Mutating a nanobody against a Chloroflexota inorganic pyrophosphatase

The surface this nanobody covered on the Chloroflexota inorganic pyrophosphatase was a patch of strands rich in acidic residues and tyrosines, bordered by loops bearing proline, arginine and lysine. All structures and outcomes here came from a prediction model, so real binding may differ.

Target sequence: MTEEFWNFLQQLVDTSQIVIDRPKGSLHPRFPGNKYPVDYGYLKGTASSDLSGVDIWIGSLGKRRVVGVLCTVDLLKRDTELKVLFDCTDEEIHLINSFVNTDDMRAMITKYRV

Starting nanobody: EVQLLESGGGLVQPGGSLRLSCAASGRFFSDGTMGWFRQAPGKGREFVATIGMLVGETYYGDSVKGRFTISRDNSKNTAYLQMNSLRAEDTAVYYCAARNKDFVLSPYEDRYGYWGQGTQVTVSS

This is the structural model for those sequences.
């Protein structure tokens, strides 16, 4: 059951166009002193909250593998979201976690280990 | 849900100026993003500009950078597009777009879930 979830998520990514619109090094729009530590974008043609595509972090592993998910709770917007961790190293996952945890938002990470 | 209402379009001479407004109503949060896209008849939508409503960080399309200025008034949930040095190629229907999700500024139209009905801008050549 848990393995099938990861297989479905991998298949969703494999069958979607990844669009990067916040490349590594670009500024955080709310906290401009912070930079995106890893490429961030979405899966074109998918849907999540706000009628836009599923969000995805694209790391540097080069294996084209889903390695986990990041689930967010945003108290300002009163919503939750699932974001894909794709090709992220453990160091990149750590940096992403630090980047997304703000006064109004907390994340929980679930890693997928093969 | 979020509704967007554009205003301020019209006819202007080349080199002239116009200011567009987009008011958001409904469940739009002050840390969302708003932006403008434009479309000539029979063409796809082109990115113009986007702004983060809380901090005011901006991102502009290359064709308008330096001529257009996006701004906001968070107390009114309203974004403004000041269009200066207008050219014939700026003639289009201008659509307001909004994203009520995370704090992403994006040039890609499918990042935005909410859209206005558009306002016509015509620059006589």
């Amino acid at each position: 059951m848990t393995e099938e979830f990861w297989n479905f998520l991998q298949q969703l990514v494999d069958t979607s166009q990844i669009v990067i619109d916040r490349p590594k090094g670009s500024l955080h729009p709310r906290f401009p002193g912070n930079k995106y530590p890893v490429d961030y974008g979405y899966l074109k043609g998918t849907a999540s909250s706000d009628l836009s595509g599923v969000d995805i972090w694209i790391g540097s592993l080069g294996k084209r593998r889903v390695v986990g998910v990041l689930c967010t709770v945003d108290l300002l917007k009163r919503d939750t979201e699932l974001k894909v961790l794709f090709d992220c190293t453990d160091e990149e996952i750590h940096l992403i976690n630090s980047f997304v945890n703000t006064d109004d938002m907390r994340a929980m990470i679930t890693k997928y280990r093969v | 849900e979020v509704q967007l209402l554009e205003s301020g379009g019209g006819l202007v001479q080349p080199g002239g100026s116009l200011r567009l407004s987009c008011a958001a109503s409904g469940r739009f949060f002050s840390d969302g993003t708003m932006g403008w896209f434009r479309q000539a008849p029979g063409k796809g939508r082109e990115f113009v500009a986007t702004i983060g409503m809380l901090v005011g960080e901006t991102y502009y399309g290359d064709s308008v950078k330096g001529r257009f200025t996006i701004s906001r008034d968070n107390s009114k949930n309203t974004a403004y597009l000041q269009m200066n040095s207008l050219r014939a190629e700026d003639t289009a229907v201008y659509y307001c777009a909004a994203r009520n999700k995370d704090f992403v500024l994006s040039p890609y139209e499918d990042r935005y879930g909410y859209w206005g009905q558009g306002t016509q801008v015509t620059v006589s050549s």

Numbering is sequential along each chain, with no antibody scheme. Mutations were all in the binder, and each candidate was built on and compared with the current lead, initially the starting nanobody.

1. L54P with D110P came out behind in the prediction, with no reliable placement on the target. In CDR2, L54 had rested against target R30, while D110 in CDR3 had lain against target Y42 and paired with K44. Proline carries no charge and restricts the backbone, so either mutation could have hurt.

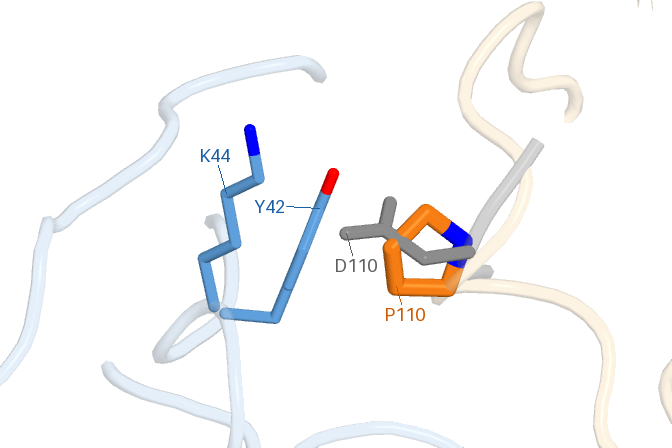
D110P beside target Y42 and K44, with the old side chain gray, the new one orange and target residues blue. In every panel, a dashed line is a polar contact in that particular model; the text goes by what most predictions agree on, which may be fewer bonds.

2. L54F with R99N was favored by the calculation and became the current lead. F54 kept the contact with target R30, where a ring could suit the flat guanidinium group. In CDR3, N99 gave up arginine's hydrogen bond to target S52 and salt bridge to D55. Binder F103 and D110 gained hydrogen bonds to target R22 and G45, respectively. Neither mutation could be credited alone.

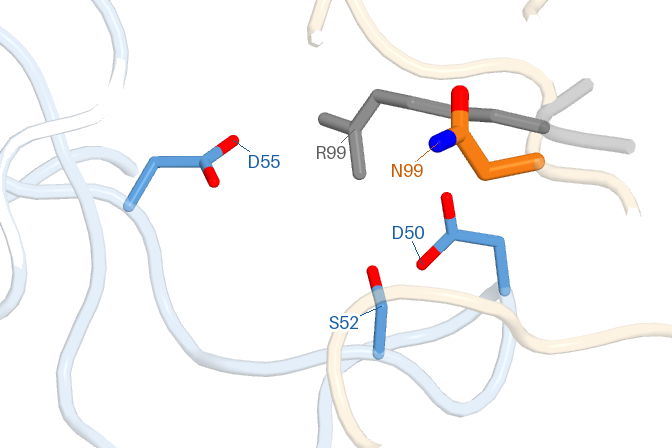
R99N with target D50, S52 and D55.

3. With F29Y and F103I, the modelled interface deteriorated sharply and the pose became uncertain. F29 in CDR1 had leaned on target K77. F103 in CDR3 had covered target H28, P29 and R30, with a backbone hydrogen bond to R22. The added hydroxyl or the branched isoleucine may have fitted poorly.

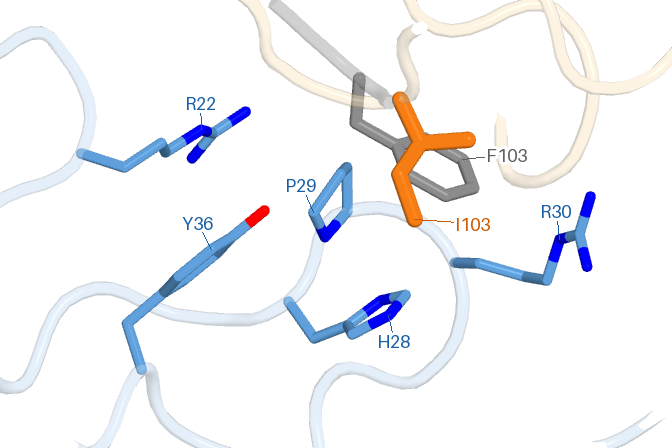
F103I with target R22, H28, P29, R30 and Y36.

4. S106N with Y108V, both in CDR3, scored far below the current lead and could not be placed dependably. S106 had only grazed target D21, whereas Y108 had rested against target V19. Losing the ring's reach seemed the likelier cause, though this was not tested separately.

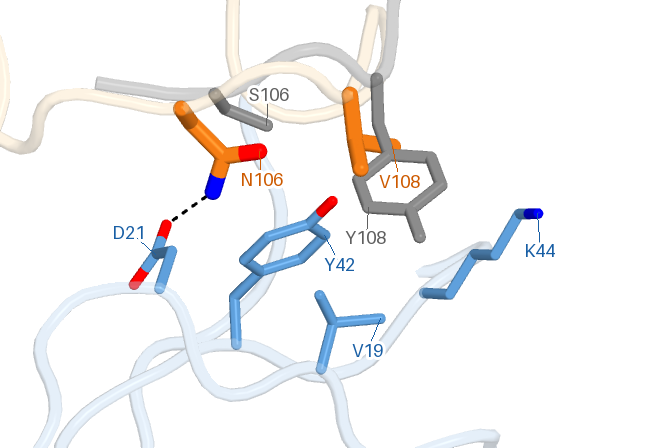
Y108V and S106N with target V19, D21, Y42 and K44.

5. The calculation disfavored D31E with Y114H. In CDR1, the longer acid switched its salt bridge from target K77 to R30, while H114 in CDR3 remained marginal, much like the tyrosine. Binder D102 lost its hydrogen bond to target Y40 and shifted from D55 toward K77 and D74. These mixed changes did not clearly explain the decline.

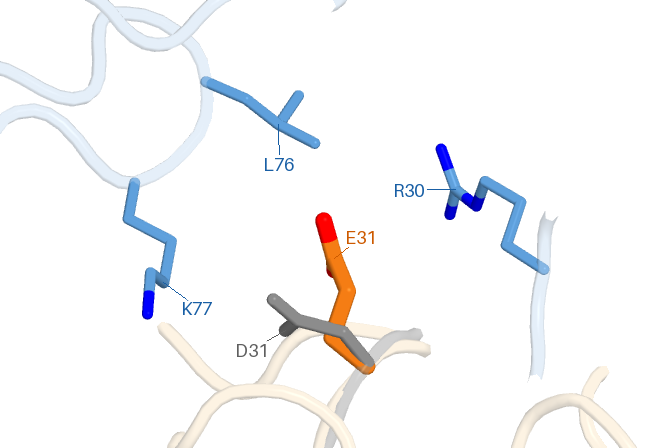
D31E with target R30, L76 and K77.

6. G52L with F103N came out far ahead in the prediction and became the current lead. In CDR2, L52 met target P29, where glycine had made no steady contact. N103 gave up contact with target H28 and R30, kept P29 and the backbone bond to R22, and added a hydrogen bond to Y36. Binder D31 moved from target K77 to R30. Nonpolar cover for the proline and a polar partner for the tyrosine plausibly both helped.

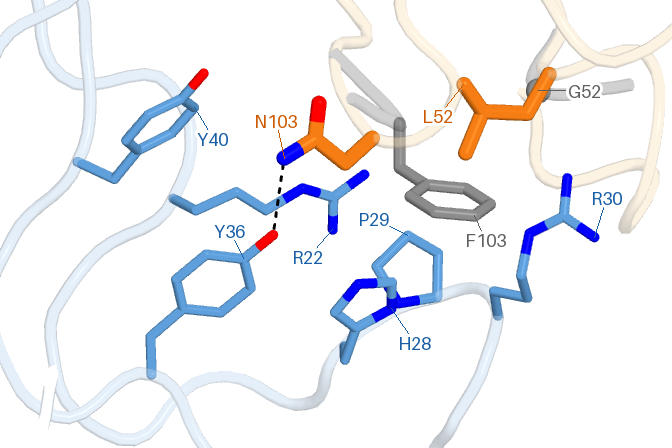
F103N and G52L with target R22, H28, P29, R30, Y36 and Y40.

7. F29Y with L52F fell far behind, and the model found no convincing pose. Binder F29 had sat against target L76 and K77, and L52 against P29. Both replacements added bulk that may not have fitted. F29Y had now appeared in two large setbacks, though never alone.

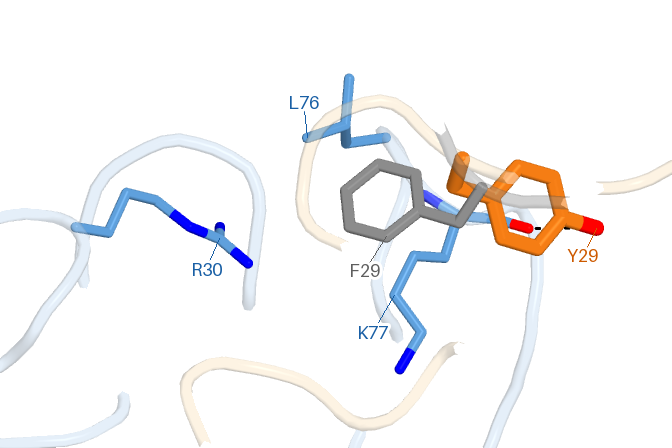
F29Y with target R30, L76 and K77.

8. D110Y with G113A was strongly disfavored, leaving the binder's position unresolved. D110 had formed a salt bridge with target K44 and hydrogen bonds with Y42 and the G45 backbone, while G113 in CDR3 had only skimmed target D50, L51 and S52. A large neutral ring probably could not replace the compact carboxylate.

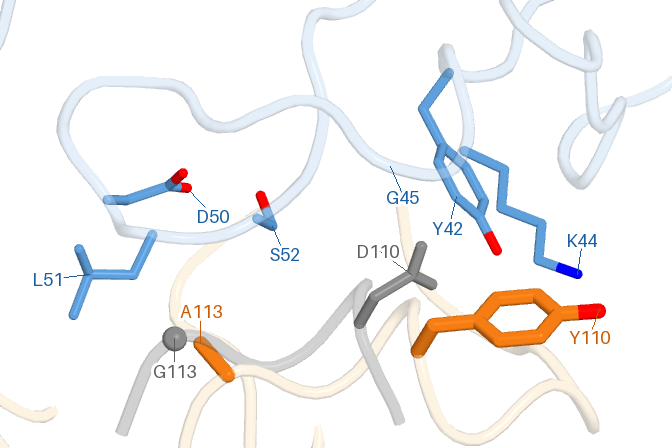
D110Y and G113A with target Y42, K44, G45, D50, L51 and S52.

9. F54L with R111P scored far below the current lead, without a trustworthy pose. R111 in CDR3 had paired with target D21 and D55, lain against Y42 and bonded to the S52 backbone. Leucine at 54 had already contacted target R30 in the starting design, so suspicion fell mainly on proline, which removed the charge and could distort the loop.

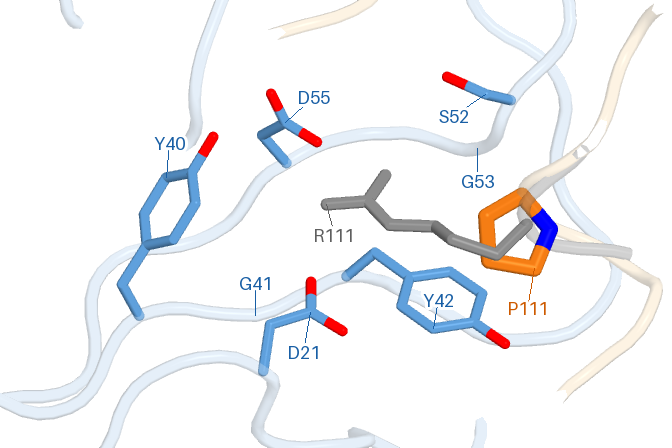
R111P, laid onto the earlier design's pose, with target D21, Y40, G41, Y42, S52, G53 and D55.

10. The modelled interface deteriorated with D102S and L105N in CDR3. Serine lost the salt bridge from D102 to target R30 and only brushed P29 and K77. Position 105 stayed at the fringe of target R22. The missing charge was a plausible cause, although binder F29 and Y108 also slipped off target L76 and K44, respectively.

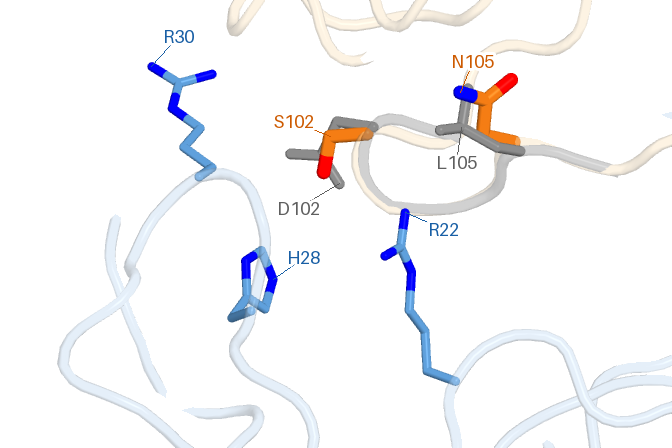
D102S and L105N with target R22, H28 and R30.

11. N99F with Y114F came out about level, so the current lead was kept. F99 settled against target S52, which asparagine had hardly reached, and F114 remained peripheral to D50 and L51. Binder V104 gained contact with target Y40 while Y108 lost K44. Both mutated positions appeared tolerant of phenylalanine.

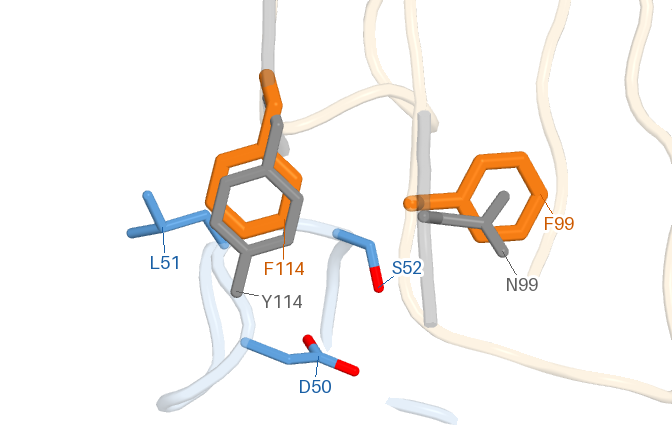
Y114F and N99F with target D50, L51 and S52.

12. F54D with V104K finished far behind in the prediction. D54 replaced the ring's contact with target R30 by a salt bridge. In CDR3, V104 had rested against target D21, but lysine reached D50, D55 and E81, and binder K101 lost its bridges to D50 and D55. The lysines apparently competed for the same acids, although losing F54 may also have mattered.

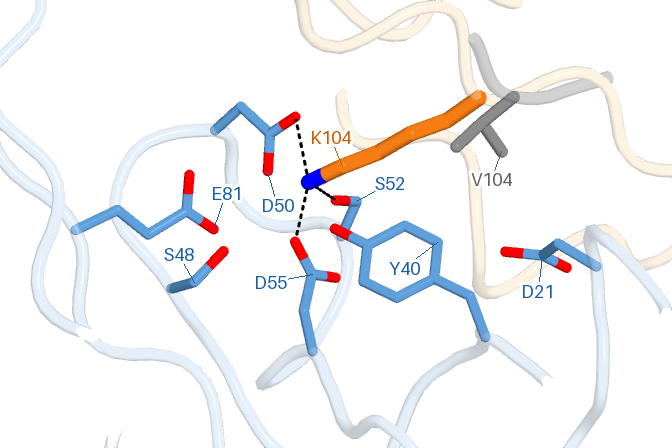
V104K with target D21, Y40, S48, D50, S52, D55 and E81.

13. The calculation heavily disfavored D31H with D110I and gave no credible pose. The mutations removed the acids paired with target R30 and K44, respectively, and isoleucine's side chain could not hydrogen-bond to Y42 or G45. Every replacement of D110 had now coincided with a lost pose, always alongside another mutation.

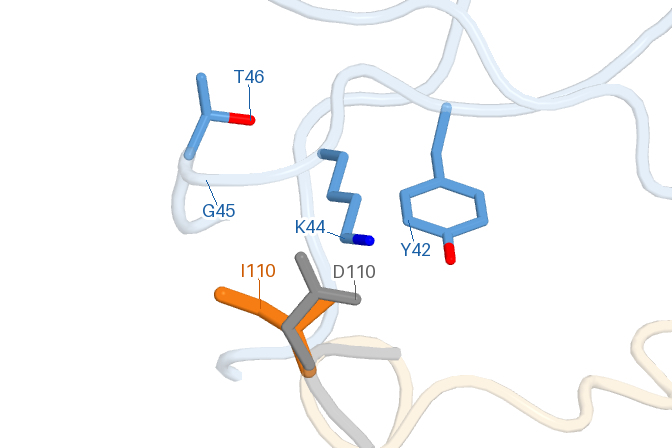
D110I with target Y42, K44, G45 and T46.

14. K101R with N103A scored far lower, and placement was again unreliable. K101 in CDR3 had bridged target D50, D55 and E81. Arginine kept the charge, but its broader tip may not have fitted among them. Alanine also removed the side chain that had bonded to target Y36, so the blame could not be divided.

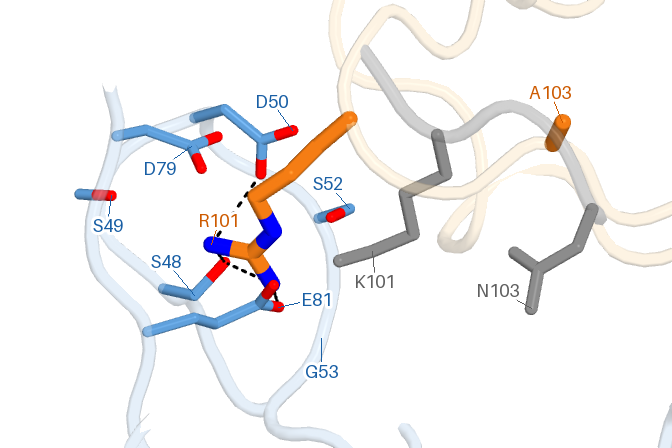
K101R and N103A with target S48, S49, D50, S52, G53, D79 and E81.

15. With F29L and E57Y, the candidate dropped far behind and had no well-defined pose. Leucine offered less surface to target L76 and K77, while tyrosine in CDR2 removed the charge that had paired E57 with target R22. Either loss could have contributed.

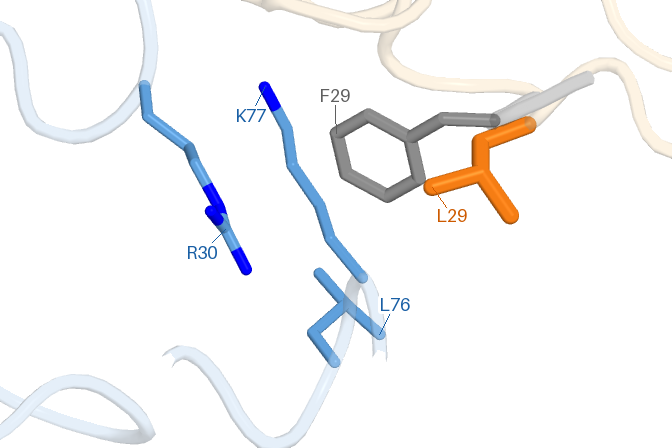
F29L with target R30, L76 and K77.

16. F29S with G113A came out behind, though it retained a pose. Serine lost target L76 and barely reached K77, while A113 made closer contact with target L51 than glycine had. The missing ring probably outweighed that gain. The surviving pose also pointed toward D110Y and E57Y as the larger problems in candidates 8 and 15.

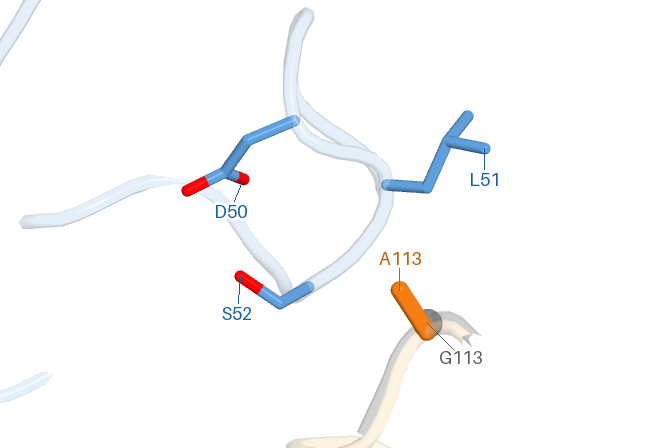
G113A with target D50, L51 and S52.

The best design overall was candidate 6, carrying G52L, L54F, R99N and F103N. It scored far above the start, with moderate confidence in its predicted interface.

Its sequence: EVQLLESGGGLVQPGGSLRLSCAASGRFFSDGTMGWFRQAPGKGREFVATILMFVGETYYGDSVKGRFTISRDNSKNTAYLQMNSLRAEDTAVYYCAANNKDNVLSPYEDRYGYWGQGTQVTVSS

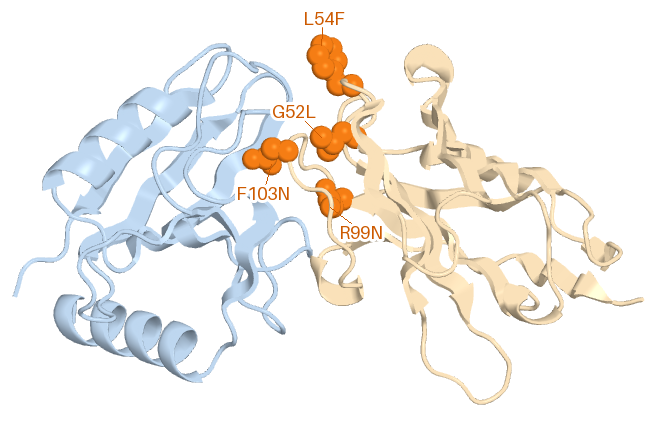
The whole final complex, with the target pale blue, the binder pale orange and side chains that differ from the start as orange spheres.

For this target, the predictions favored a charged CDR3: lysine at 101 among target D50, D55 and E81, arginine at 111 against D21 and D55, and aspartate at 110 beside Y42, K44 and G45. Binder acids at 31 and 102 met target R30, and one at 57 met R22. Around these, the favored design placed leucine at 52 over target P29, asparagine at 103 beside Y36, and aromatic rings at 29, 54 and 108 against L76/K77, R30 and V19/K44, respectively.

Positions 99 and 114 looked more forgiving. The predictions argued against prolines at 110 or 111, removing the paired acids, shrinking the rings at 29 and 108, and adding a competing lysine at 104. Since mutations always came in pairs, each single-position preference remained an inference.